# Redesigning a minibinder against an OmpR family regulator

The target was a DNA-binding response regulator of the OmpR family, from Sphingomonadales.

Target sequence: MTQTQPRLLLIDDEPALAEFLAGAATSSGFQPIIADDHEHFRRCYVEDSPELVAIDLGMPGMDGIELLRFLAEQKACQPILIISGFDRRILESAFNLGEEMGLKMVGPVSKPARLEELEMLLVQLREQLVR

Starting minibinder: SDEARAELYRRVFEYYDEVFGKALASDPRYRKLRKRIKEALKELDEPDLSEKEIRILLAILEVYLNFMEKLLESYASSRRRRRRRRRRRRRR

All structures, and every verdict on whether binding rose, fell or held, were computed rather than measured.

## I56T

With I56T, predicted binding improved. On the binder's third helix, threonine rested against the target's Ile65 and Phe86, just as isoleucine had. A smaller, more polar side chain may have suited the spot, though the contacts did not show why. This variant became the reference, the design to build on and beat.

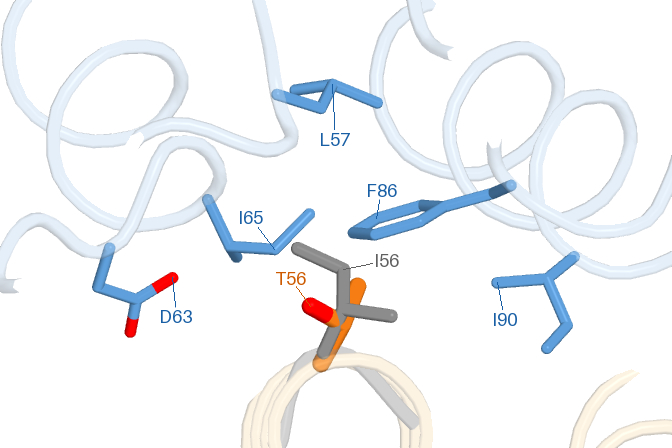
I56T near target Ile65 and Phe86, with the old side chain gray, the new one orange and target residues blue. The close-ups each come from a single predicted structure, whose polar contacts are dashed; the text goes by what most predictions agree on, which may be fewer bonds.

## R36T

The R36T variant was predicted to bind more weakly than the reference. Arg36, on the binder's second helix, had leaned on target Asn96. Threonine may have been too short to reach it, but the variant could not be placed reliably.

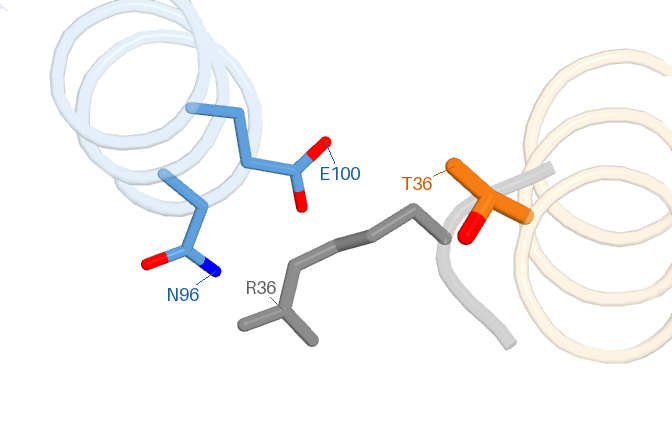
R36T with target Asn96 and Glu100.

## R36L

The effect of R36L was to reduce modelled binding. Leucine gave up arginine's contact with target Asn96 and found no lasting substitute, suggesting that a medium-sized hydrophobic group was a poor match for this polar patch.

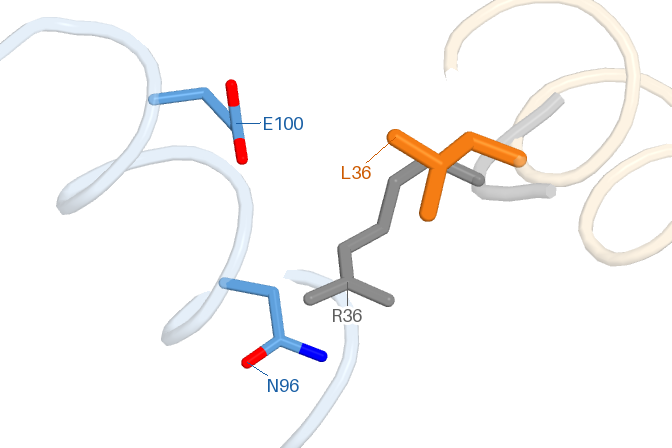
R36L with target Asn96 and Glu100.

## R29Q and K52N

Against the reference, R29Q with K52N won on predicted binding. Binder position 29, on the second helix, had no consistent target contact before or after. On the third helix, Lys52 had lain along target Gly58, Met59, Pro60 and Phe86; the shorter asparagine kept Phe86 and hydrogen-bonded to the Gly58 backbone. That bond may have helped, but neither replacement was tested alone. Both were carried forward.

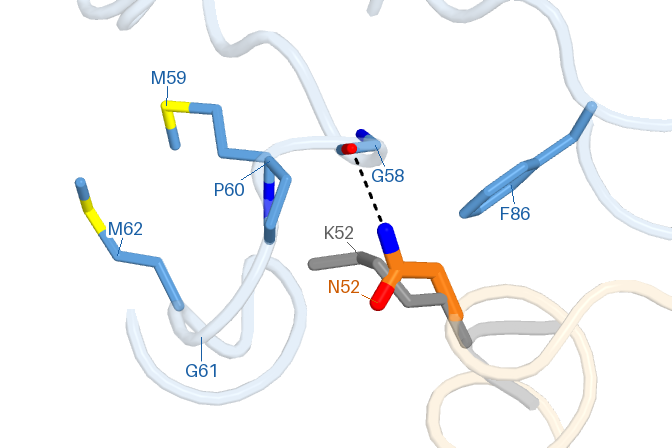
K52N beside target Gly58, Met59, Pro60 and Phe86.

## K32N

K32N was predicted to preserve affinity. Lys32, on the binder's second helix, had touched target Glu100, and asparagine formed a hydrogen bond to it. The bond perhaps offset the lost positive charge. The reference kept lysine.

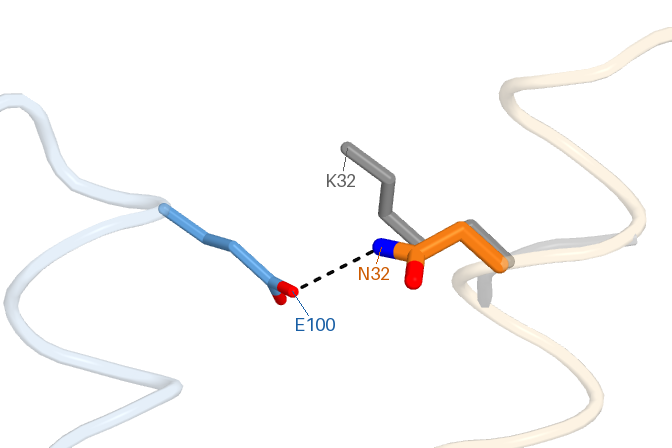
K32N beside target Glu100.

## E53T

With E53T, computed binding suffered badly. Glu53, on the binder's third helix, had nestled against target Phe86 and Ile90 while hydrogen-bonding to the backbone of Asp87. Threonine probably could not do both jobs, although no dependable bound structure emerged to confirm this.

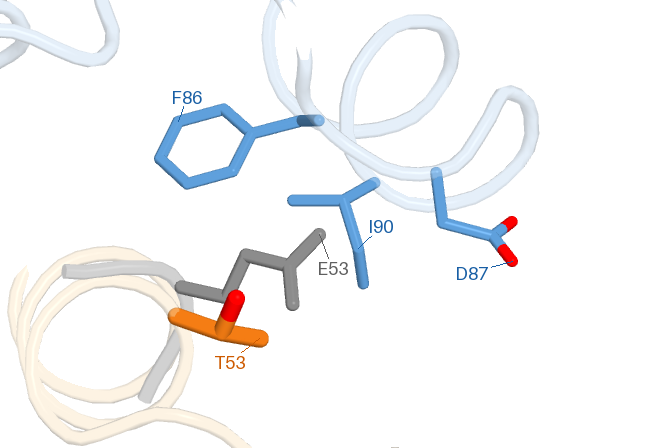
E53T with target Phe86, Asp87 and Ile90.

## E53Q

The E53Q variant was expected to bind far more weakly than the reference, and its position on the target was uncertain. Glutamine has glutamate's length but no charge, so reach alone seemed insufficient. The carboxylate may have been the better hydrogen-bond acceptor for the target's Asp87 backbone.

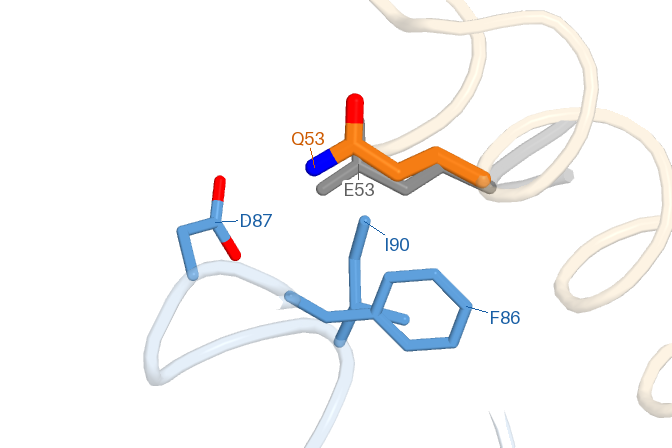
E53Q with target Phe86, Asp87 and Ile90.

## K32E

K32E reduced predicted binding relative to the reference. Where the binder's lysine had met target Glu100, two negative charges now sat close together, and their repulsion plausibly caused the loss.

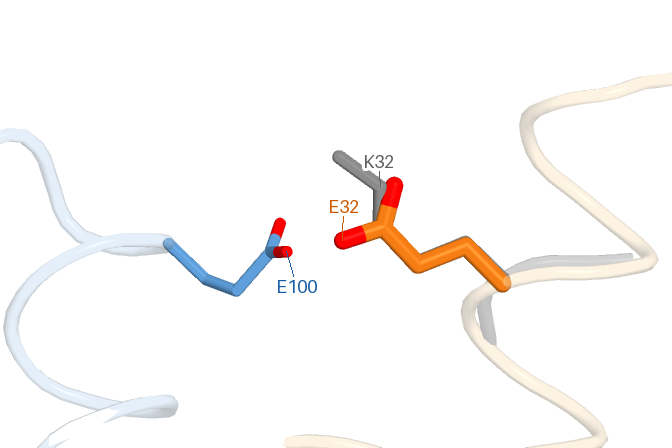
K32E beside target Glu100.

## L57F

Against the reference, L57F lost heavily on modelled binding. Leu57, on the binder's third helix, had made a hydrophobic contact with target Ile90. Phenylalanine is also hydrophobic, but its rigid ring may have been too bulky; the modelled complex was too uncertain to tell.

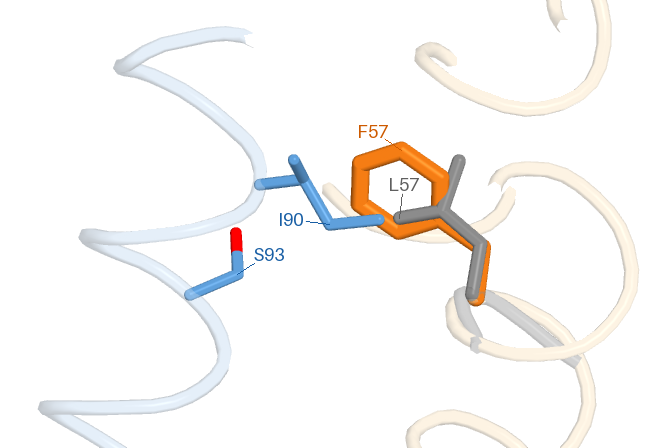
L57F near target Ile90 and Ser93.

## A59S

A59S was predicted to enhance affinity. Ala59, on the binder's third helix, had sat against target Ile65. Serine preserved that contact and added a hydrogen bond to target Asp63, so the gain likely came from reaching a polar partner with little extra bulk. The replacement joined the reference.

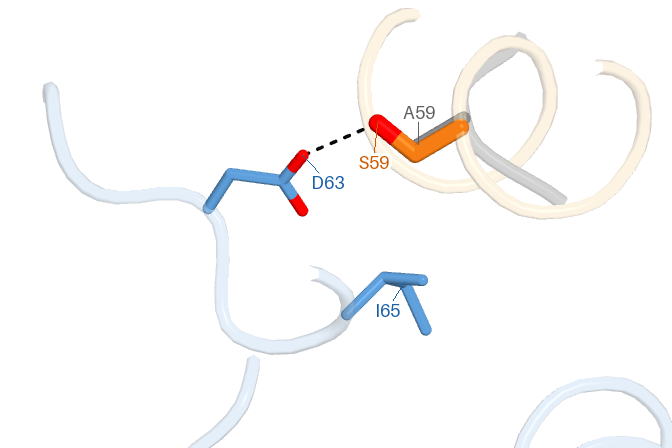
A59S with target Asp63 and Ile65.

## R36Y

With R36Y, predicted binding suffered. Tyrosine still touched target Asn96 and Glu100, but could not make the salt bridge that arginine formed with Glu100 in the current reference. Elsewhere on the binder, Lys32 gained a salt bridge to that glutamate, while Tyr64 lost its hydrogen bond to it. Together with threonine and leucine, tyrosine suggested that position 36 needed both reach and positive charge.

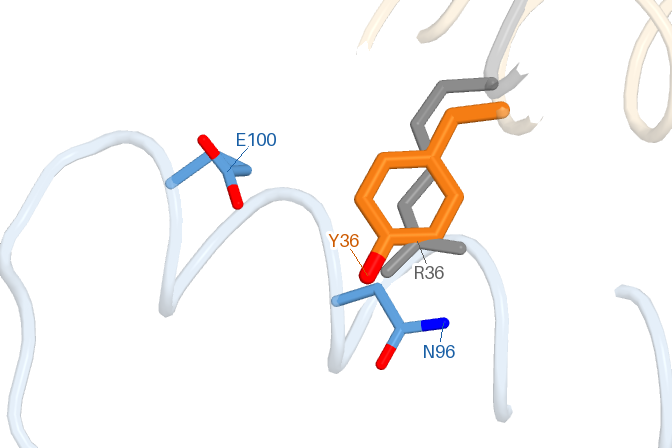
R36Y with target Asn96 and Glu100.

## E53K

The E53K variant was computed to bind far more weakly than the reference, with no trustworthy bound arrangement. Lysine reverses the charge and cannot accept a hydrogen bond from the target's Asp87 backbone. Like threonine and glutamine, it pointed to a need for the carboxylate.

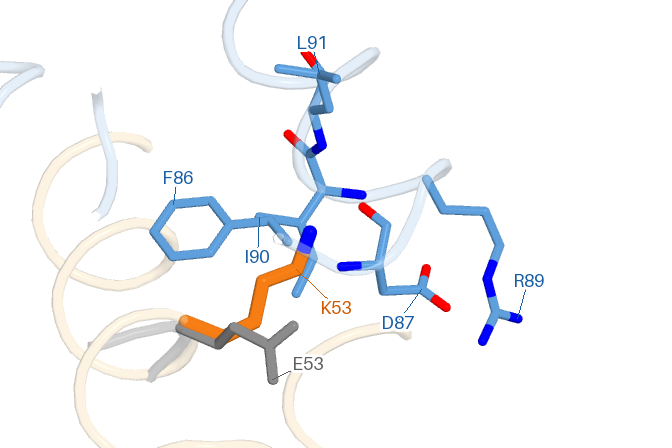
E53K, overlaid on the earlier design's pose, near target Phe86, Asp87, Arg89 and Ile90.

## Y16F

The effect of Y16F was improved binding in the model. It removed a hydroxyl from the binder's first helix, where neither ring made steady contact with the target, so the contacts left the gain unexplained. Phe16 was carried forward.

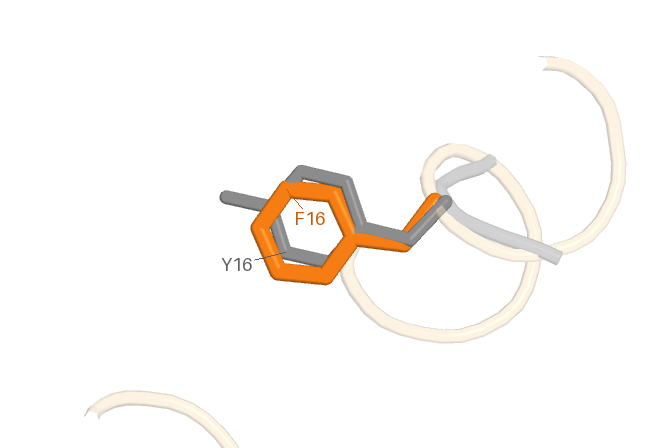
Y16F, with no target residue near enough to draw.

## K32R

Against the reference, K32R roughly tied on predicted binding. Arginine kept lysine's contact with target Glu100 and added a salt bridge, and binder Leu33 also came into contact there. However, binder Arg36 lost its salt bridge and Tyr64 its hydrogen bond to the same glutamate. These side chains seemed to compete for one partner, and lysine stayed.

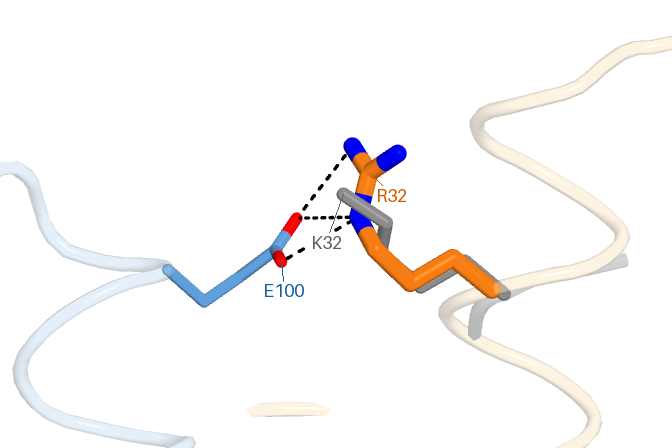
K32R beside target Glu100.

## E46D

E46D was expected to leave affinity about the same. Glu46, in a binder loop, had only grazed target Arg89. The shorter aspartate lay near the target's likewise negative Asp87 at no apparent cost, perhaps because a loop can adjust. It was not adopted.

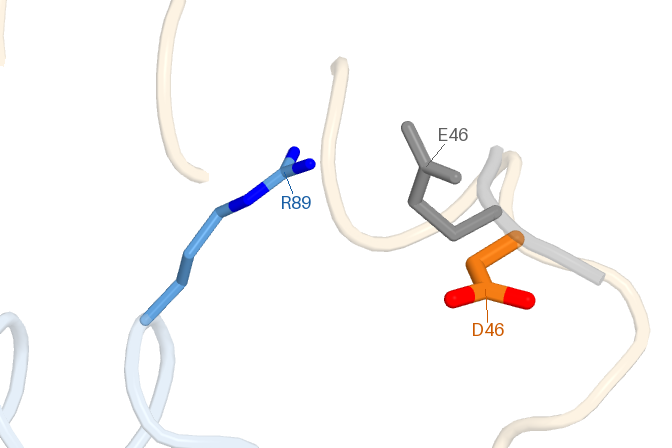
E46D near target Arg89.

## E43K

With E43K, modelled binding fell sharply. Glu43, on the binder's second helix, had rested on target Arg89 and hydrogen-bonded to Ser93. Lysine may have been repelled by that arginine, though the variant had no reliable placement to inspect.

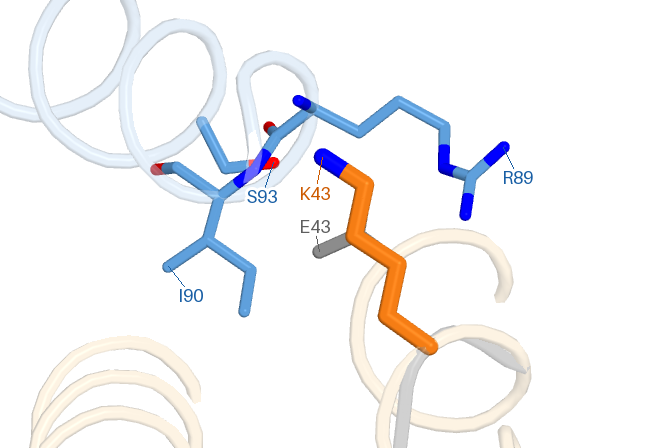
E43K, overlaid on the earlier design's pose, near target Arg89, Ile90 and Ser93.

## E43I

The E43I variant was predicted to bind more strongly than the reference. Isoleucine gave up the hydrogen bond to target Ser93, stayed against Arg89 and reached Ile90. Added hydrophobic contact apparently outweighed the lost bond, which suggested that lysine's problem had been its positive charge more than the missing acid. Ile43 entered the reference.

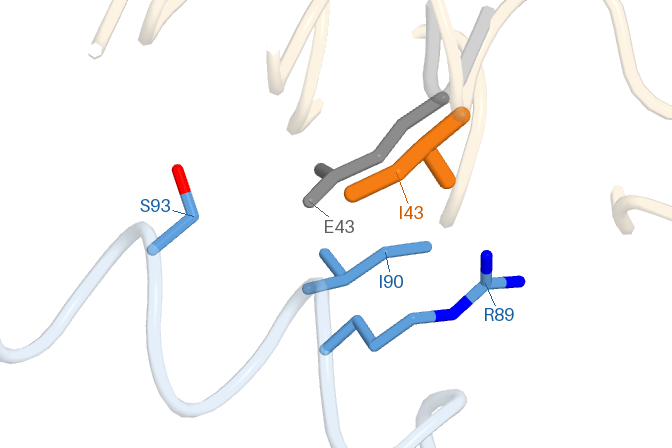
E43I with target Arg89, Ile90 and Ser93.

## N52V

N52V left computed binding comparable to the reference. Valine retained the contact with target Phe86 and traded asparagine's hydrogen bond to the Gly58 backbone for packing against Gly58 and Pro60. The exchange appeared about even, and asparagine remained.

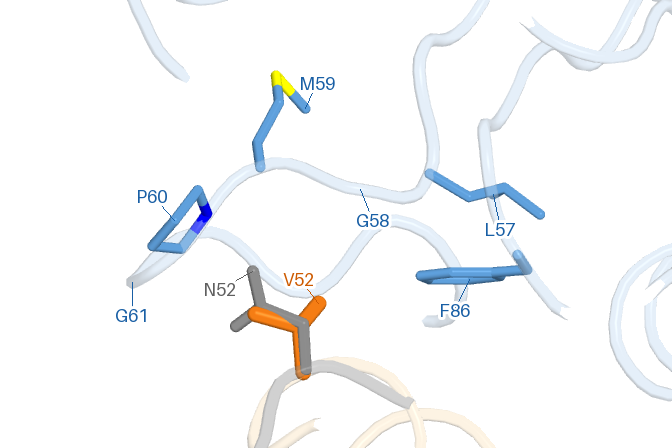
N52V beside target Gly58, Pro60 and Phe86.

## The final design

The best design combined Y16F, R29Q, E43I, K52N, I56T and A59S. Its predicted binding was far better than the starting minibinder's, and its interface was modelled with confidence.

Final sequence: SDEARAELYRRVFEYFDEVFGKALASDPQYRKLRKRIKEALKILDEPDLSENEIRTLLSILEVYLNFMEKLLESYASSRRRRRRRRRRRRRR

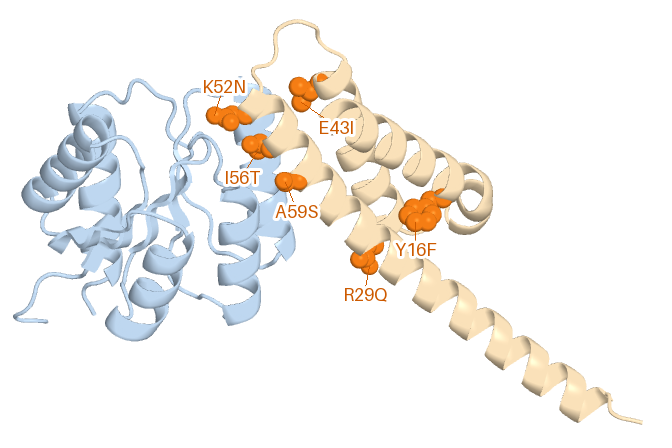
The final complex, with the target pale blue, the binder pale orange and side chains that differ from the start as orange spheres.

## What this target wants from a binder

The predictions favored an interface built on the binder's third helix. Its Leu57, Ile60, Val63, Tyr64 and Phe67 covered a largely hydrophobic target surface that included Ile65, Ile90, Leu97 and Met101, although of these binder residues only Leu57 was varied. Glutamate was strongly preferred at position 53, where it bonded to the target's Asp87 backbone. Small hydroxyl-bearing residues suited positions 56 and 59, with Ser59 reaching target Asp63, while position 52 accepted asparagine or valine about equally.

On the second helix, the models favored arginine at 36, facing target Asn96 and Glu100, and hydrophobic isoleucine at 43, against target Arg89 and Ile90. Lysine, arginine and asparagine all served at 32.

The largest predicted losses came from replacing binder Glu53, putting a bulky phenylalanine at 57 or bringing lysine to 43 beside target Arg89. The predictions also argued against giving up Arg36 or placing an acid at 32 next to target Glu100.